# Reading a Minibinder Interface on a Bacterial Response Regulator

The surface covered here is a patch of helices, strand edges and loops, rich in positive charge but dotted with small nonpolar side chains. It belongs to a two-component response regulator from Bacillota, and the sequence shown may be one domain of it. The binder is a minibinder of 91 residues. Every structure and every binding outcome below is computed; none has been measured.

Target sequence: MIDFDKRKVIVDDVEVHLTPIEYNILSLLAKHHGKVLTHNFIIKEIWGSVIGNETKSLRVFMATLRRKIEKQPANPRYIITEVGVGYRLNDE

Starting design: SNFDFEGLSSEELLRRAMELAEELANSKEVSPEFVSAARSFRRDVRQAPGNDELIRTQVEIFMGDYGSLEDSEDPLVRELIQAMRAFAARQ

Backbone model:
Amino acid sequence: MIDFDKRKVIVDDVEVHLTPIEYNILSLLAKHHGKVLTHNFIIKEIWGSVIGNETKSLRVFMATLRRKIEKQPANPRYIITEVGVGYRLNDE
Amino acid sequence: SNFDFEGLSSEELLRRAMELAEELANSKEVSPEFVSAARSFRRDVRQAPGNDELIRTQVEIFMGDYGSLEDSEDPLVRELIQAMRAFAARQ
Repeated sequence: MIDFDKRKVIVDDVEVHLTPIEYNILSLLAKHHGKVLTHNFIIKEIWGSVIGNETKSLRVFMATLRRKIEKQPANPRYIITEVGVGYRLNDE
Repeated sequence: SNFDFEGLSSEELLRRAMELAEELANSKEVSPEFVSAARSFRRDVRQAPGNDELIRTQVEIFMGDYGSLEDSEDPLVRELIQAMRAFAARQ
């Protein structure tokens, strides 16, 4: 379970520290939970433009997020890749 | 799956994964995104010979995005994912 409270992120009863970019990405996914957000949509919402923000950069941020919030980053429970489409948050 | 990795060492599994990634990097039957990911995996592992922690990290990153393809209709994709999972299990 992921909670947001006064810019504090709690995952499974443990507080997790996120950088401002990591927090904004997770909050964006949570705002649209259950819906697949495309790479370009996320990049535009977070950085205001897709120019200069490559898909590889977003994959690295997602891997870093998974390492911080997933018990098994290689078999994620929360941050789900829909291959060829984008990412969604599974909050169940 | 029909793939049997039981008798392979971690090194042999990694070598097999590298071979499969090279073959997939030249495939016209998988998405450009997956081709790019396979190329990046090969490059990053090749640049860190003997660095077990970095290699484990690259497998973890790849599996976070593509582990769901373990039952892919493409046998090369299926074997790559299963080889990486077997490698990870030995770590």

On the target, K56, R59, R66 and R67 supply the positive charge. A63, P73 and A74 form a small nonpolar area, and V83 and G84 lie in a loop beside the strand residues T81, V85 and Y87.

The binder meets this patch mainly with its second and third helices. In the starting design, binder E33 hydrogen-bonds to the backbone of target G84, E60 forms a salt bridge with R67, and D65 forms salt bridges with R59 and R66. Binder I61, M63 and Y66 rest against target A63, A74 and V83 respectively.

Each variant is compared with the reference, the best design so far. Its swaps are carried forward only if it is predicted to bind better.

## 1. E33→K + M63→F

This variant is predicted to weaken binding greatly, so the starting design remains the reference. In the reference, binder E33 hydrogen-bonds to the backbone of target G84, and M63 sits against target A74. The model finds no reliable placement for the variant, so its new contacts can't be read. A likely factor is charge: K33 brings a positive side chain to an already positive surface. The contribution of F63 remains unknown.

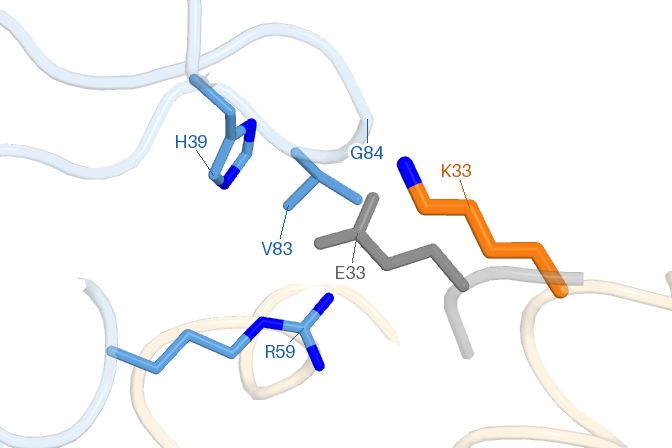
Close-up of E33→K, with the old side chain in gray, the new one in orange and target residues H39, R59, V83 and G84 in blue. Dashes in these pictures mark polar contacts in a single prediction; the description keeps to bonds found in a majority of the models.

## 2. T57→W + G64→I

The pair is predicted to weaken binding, and the reference stays. W57 reaches target A63, T64 and R67, while I64 covers A63 and R66 and makes backbone hydrogen bonds to R66 and T81. Yet binder E33 loses its hydrogen bond to G84, E60 leaves P73, and I61 leaves A63. The added bulk probably gains its contacts at the expense of established ones.

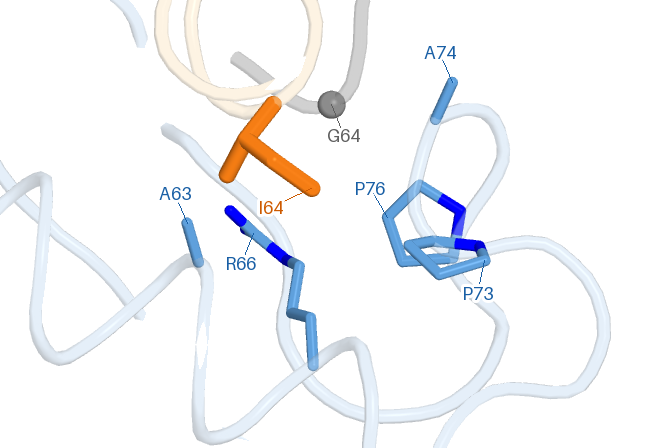
Close-up of G64→I beside target residues A63, R66, P73, A74 and P76.

## 3. M63→A + D65→H

Binding is predicted to weaken greatly, and the reference is unchanged. Before the swaps, binder D65 forms salt bridges with target R59 and R66 and a hydrogen bond to T81, while M63 covers A74. No dependable pose emerges afterward. Losing the negative charge at 65 probably hurts next to two arginines, though the shortening of M63 to alanine may also contribute.

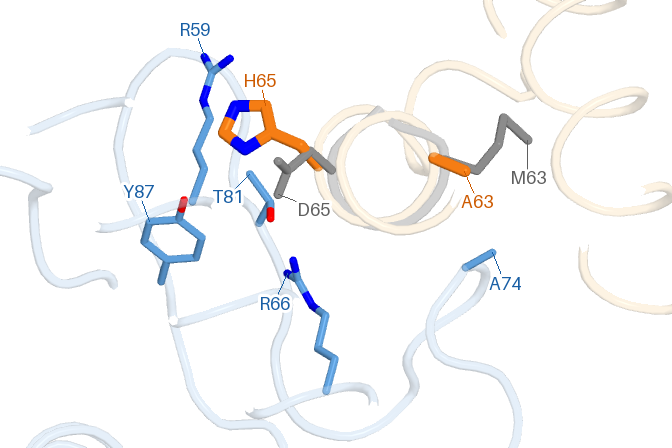
Close-up of D65→H and M63→A near target residues R59, R66, A74, T81 and Y87.

## 4. E33→D + S40→D

This variant is predicted to strengthen binding and becomes the new reference, carrying D33 and D40. D33 keeps the hydrogen bond to the backbone of target G84. Position 40, where serine only grazed K56, now forms a salt bridge with target R59. Binder S36 and A37 also engage R59, and D65 gains contact with T81. The new charge pair at 40 is a plausible source of the gain, but the two swaps aren't separated.

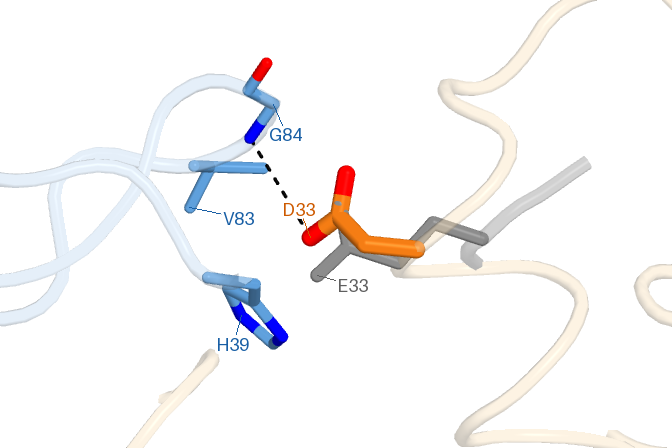
Close-up of E33→D beside target residues H39, V83 and G84.

## 5. S36→D + E60→F

Here binding is predicted to weaken greatly, so the reference holds. D36 loses the hydrogen bond that S36 made to target R59. F60 still lies against R67 and P73 but can't keep glutamate's salt bridge with R67. Binder T57 also loses its hydrogen bond to R67, while D65 gains contact with Y87. The missing charge at 60 is a reasonable suspect: phenylalanine preserves the contact but not the ion pair.

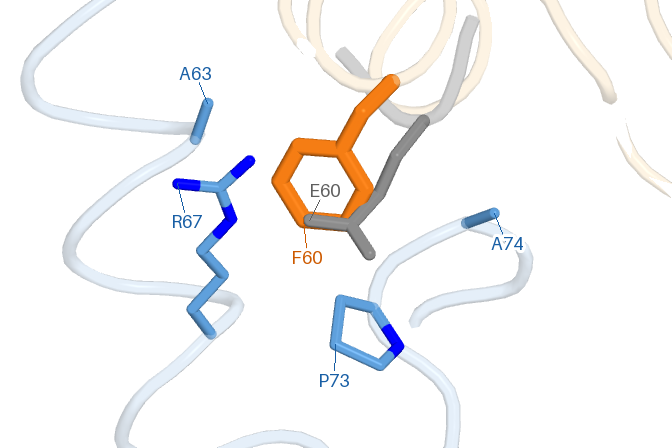
Close-up of E60→F near target residues A63, R67, P73 and A74.

## 6. D40→T + M63→E

The variant is predicted to weaken binding, and the reference is kept. T40 no longer forms the salt bridge with target R59, and neighboring A37 loses its contact with that arginine too. E63 still lies against target A74, and binder R85 gains a hydrogen bond to A74's backbone. Removing the charge at 40 probably costs more than the new hydrogen bond returns, although placing a charged side chain against alanine may also hurt.

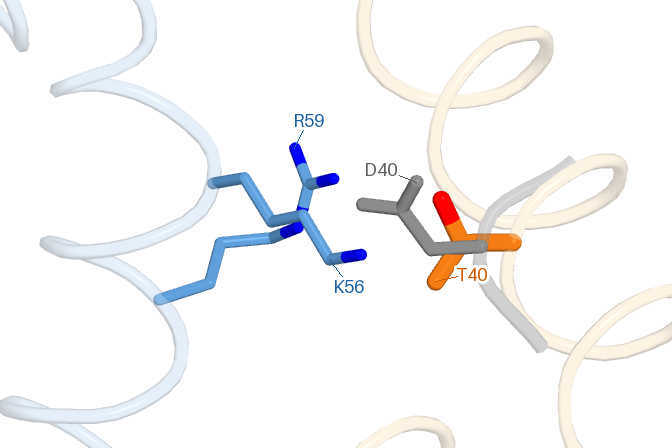
Close-up of D40→T beside target residues K56 and R59.

## 7. A37→Y + G64→I

These swaps are predicted to weaken binding greatly, leaving the reference in place. In the reference, A37 rests against target R59, and G64 passes close to R66, P73, A74, P76 and T81. The model doesn't settle on a trustworthy pose for the variant. Both swaps add considerable size where the reference has very small residues, so crowding is a fair inference, but neither can be singled out.

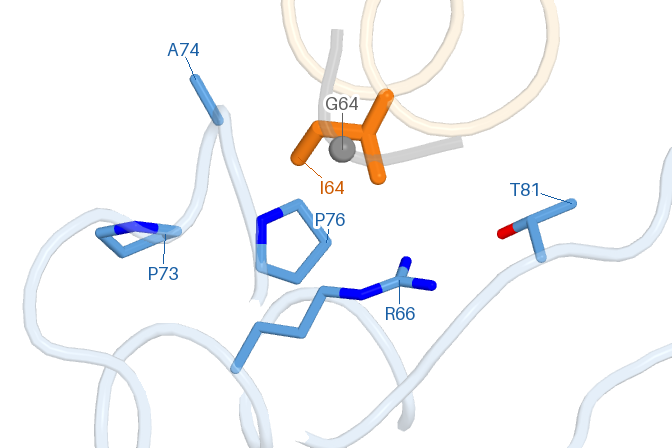
Close-up of G64→I near target residues R66, P73, A74, P76 and T81.

## 8. A37→W + G64→W

Binding is again predicted to weaken greatly, and the reference stands. W37 still touches target R59, and W64 spreads over A63, R66, E70, Q72, P73 and P76. The whole pose shifts, however. Binder D33 loses G84, T57 loses its hydrogen bond to R67, and E60 no longer lies against R67. Two large side chains probably push the binder out of its earlier seat, so broad new contact doesn't guarantee a better interface.

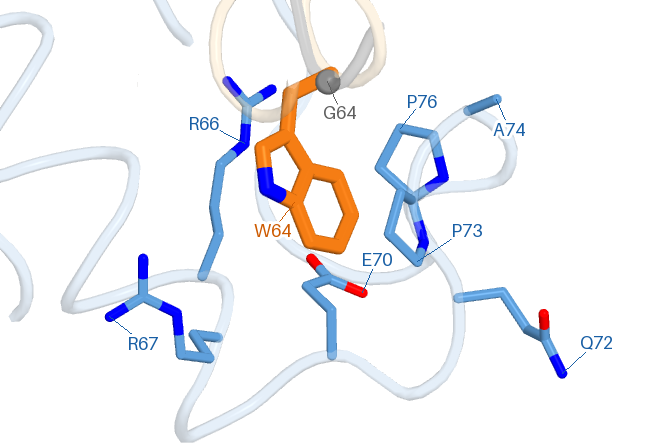
Close-up of G64→W with target residues R66, R67, E70, Q72, P73, A74 and P76.

## 9. M63→L + Y66→F

This variant is predicted to strengthen binding, and L63 and F66 enter the new reference. The contact partners don't change: residue 63 still covers target A74, and residue 66 still covers V83. Tyrosine's hydroxyl had no recorded hydrogen bond to the target, so the less polar phenylalanine may simply suit valine better. The share owed to L63 can't be separated.

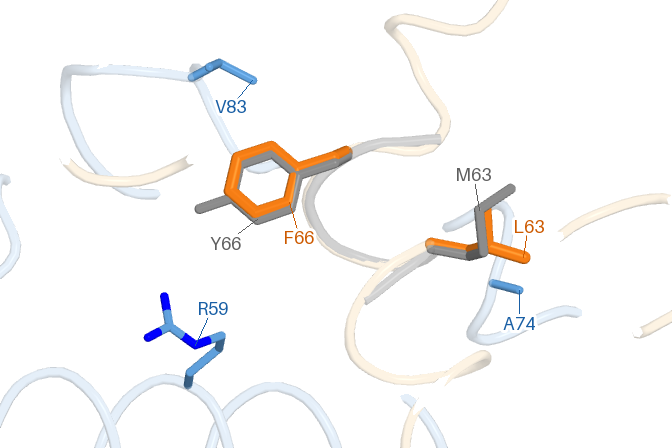
Close-up of Y66→F and M63→L beside target residues R59, A74 and V83.

## 10. S31→Q + A37→E

The pair is predicted to weaken binding, and the reference is retained. Q31 settles against target V83, and E37 forms a salt bridge with R59. But binder D40 gives up its own salt bridge with R59 and pairs with K56 instead, while I61 loses contact with R59. The new acid seems to compete for an arginine that already had a partner, replacing an interaction rather than adding one.

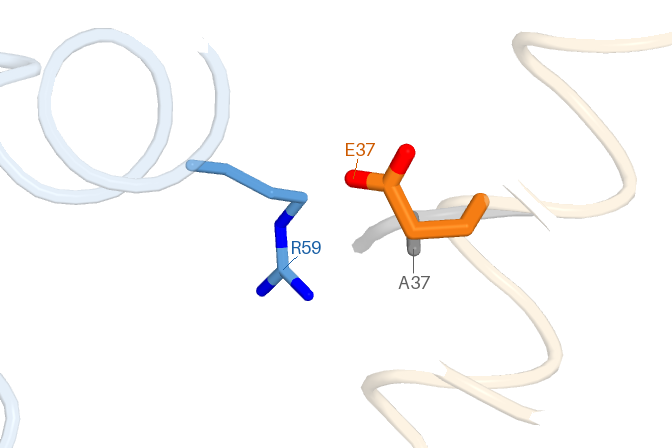
Close-up of A37→E beside target residue R59.

## 11. G64→V + F66→N

Binding is predicted to weaken greatly, so the reference remains. V64 touches target R66, A74 and P76 but loses the backbone hydrogen bond to R66. N66 leaves V83 uncovered. The pose shifts as well: binder D33 loses G84, D40 loses K56 and R59, and binder R56 comes close to the like-charged R67. Polar asparagine is probably a poor substitute for an aromatic ring against valine, but G64→V could matter as much.

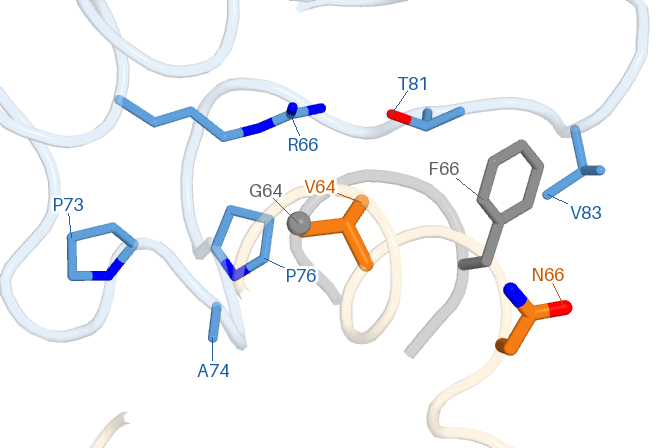
Close-up of G64→V and F66→N near target residues R66, P73, A74, P76, T81 and V83.

## 12. D33→R + D40→Y

This variant is predicted to weaken binding greatly, and the reference is unchanged. R33 abandons target V83 and G84 for H39 and T55, hydrogen-bonding to both. Y40 keeps contact with K56 but loses the salt bridge with R59, and binder I61 also leaves R59. Replacing two negative charges, one of them with a positive charge, probably suits this basic surface badly.

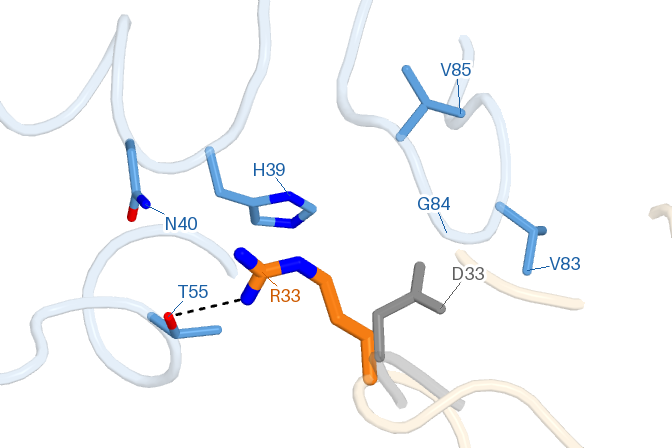
Close-up of D33→R with target residues H39, N40, T55, V83, G84 and V85.

## 13. T57→R + R85→K

Predicted binding stays about the same, and the reference is kept. R57 exchanges threonine's hydrogen bond to target R67 for one to T64, and lies alongside R67 despite their like charges. K85 loses the light contact that R85 had with A74. The new hydrogen bond may roughly offset the unfavorable charge.

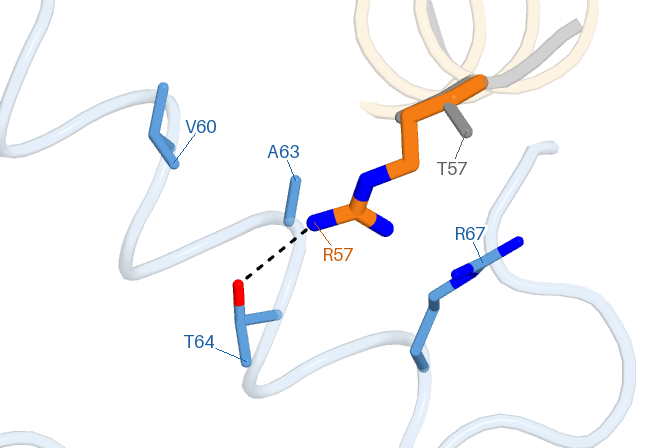
Close-up of T57→R near target residues V60, A63, T64 and R67.

## 14. E6→S + P32→A

The variant is predicted to strengthen binding, so S6 and A32 join the new reference. Neither position has a lasting contact with the target before or after the swaps. The contacts therefore don't explain the gain, and nothing here shows which swap matters.

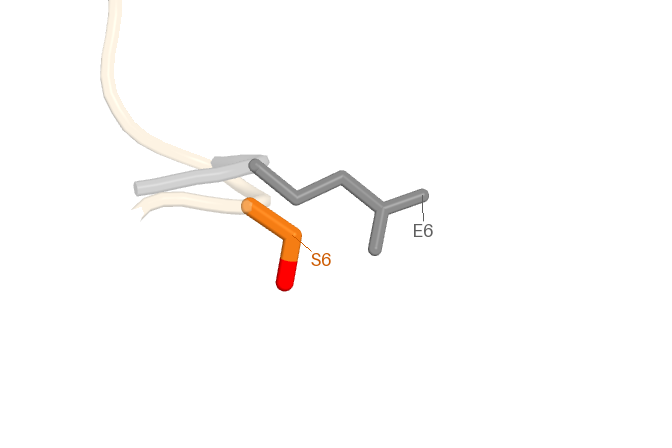
Close-up of E6→S, with no target residue close enough to be drawn.

## 15. A37→Q + I61→D

These swaps are predicted to weaken binding, and the reference stays. Q37 still touches target R59. D61 keeps A63 and forms a salt bridge with R67, but loses isoleucine's contact with R59. Elsewhere, binder D33 leaves G84's backbone to pair with R59, and T57 loses R67. Giving up a nonpolar side chain beside alanine is a likely cost that the new charge pair doesn't repay.

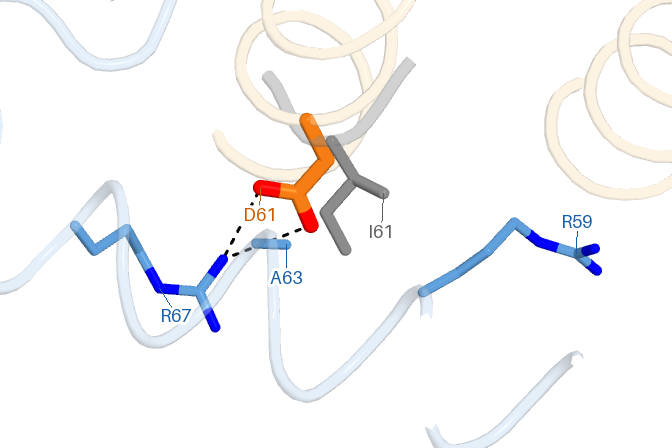
Close-up of I61→D beside target residues R59, A63 and R67.

## 16. A25→S + Q47→K

Predicted binding is essentially unchanged, and the reference is retained. Neither position holds a lasting target contact in either version. Both swaps probably lie too far from the interface to influence it much.

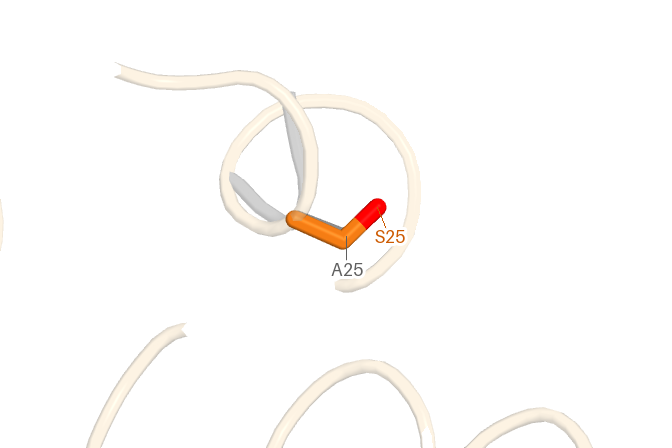
Close-up of A25→S, with no target residue close enough to be drawn.

## 17. S31→P + T57→D

Binding is predicted to remain about level, so the reference holds. P31 rests more firmly against target V83 and G84, and D57 forms a salt bridge with R67. In return, binder E60 loses its packing against R67, I61 leaves R59, and D65 loses a hydrogen bond to Y87. The gains and losses plausibly cancel.

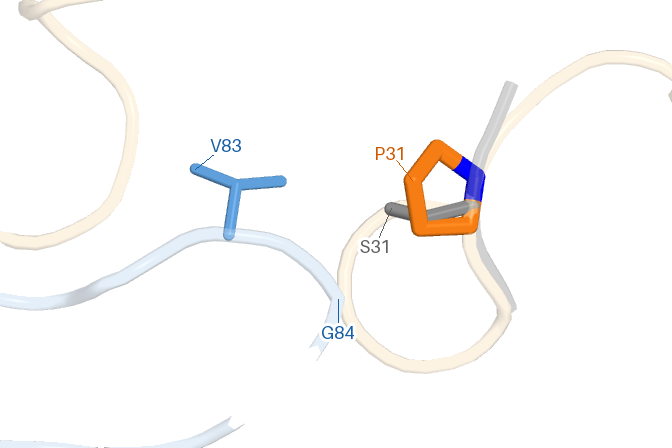
Close-up of S31→P beside target residues V83 and G84.

## 18. A25→S + S31→P

This pair, too, is predicted to leave binding about the same, and its swaps aren't carried forward. P31 again lies against target V83 and G84, while S25 touches nothing on the target. Binder I61 loses R59, and D65 loses its packing against Y87. The extra loop contact may be offset by those losses.

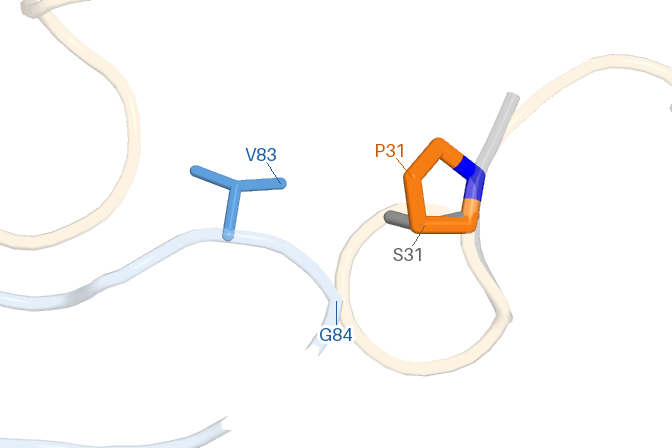
Close-up of S31→P near target residues V83 and G84.

## The best design and what this target wants

The overall best is the reference from variant 14, carrying E6→S, P32→A, E33→D, S40→D, M63→L and Y66→F. It is predicted to bind much more strongly than the starting design.

Final design: SNFDFSGLSSEELLRRAMELAEELANSKEVSADFVSAARDFRRDVRQAPGNDELIRTQVEIFLGDFGSLEDSEDPLVRELIQAMRAFAARQ

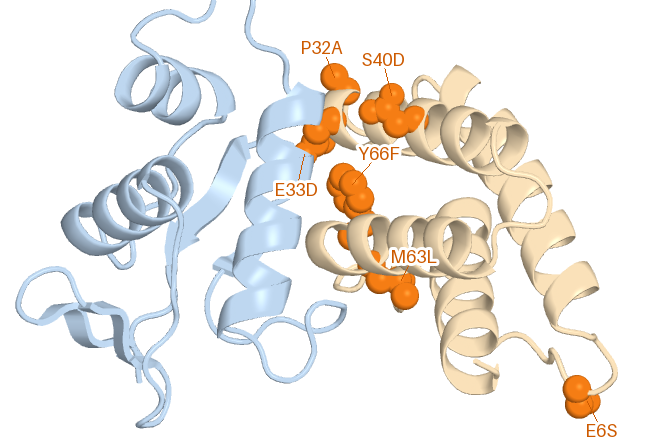
The whole final complex, with the target in pale blue, the binder in pale orange and the side chains that differ from the start shown as orange spheres.

The predictions favor negative charge facing the target's basic patch. Binder D40 and D65 meet R59, D65 also meets R66, and E60 meets R67. An acid at 33 serves a different role, hydrogen-bonding to G84's backbone; both variants with a positive residue there fare much worse. Extra acids aren't automatically useful, as A37→E shows when it disturbs an existing pair.

Between the charges, the target favors modest nonpolar side chains: isoleucine at 61 near A63, leucine at 63 against A74, and phenylalanine at 66 against V83. Small residues suit 37 and 64. Every larger replacement tried at either position belongs to a variant with weaker predicted binding, though always alongside another swap.

Position 57 is more tolerant: arginine and aspartate appear in variants that hold level, while tryptophan appears in a weaker one. The gain that came with S6 and A32 remains unexplained. Because the swaps came in pairs, these are preferences to test singly, not settled rules. What the predictions advise avoiding is positive charge at 33, loss of the acids at 40, 60 and 65, and bulk at 64.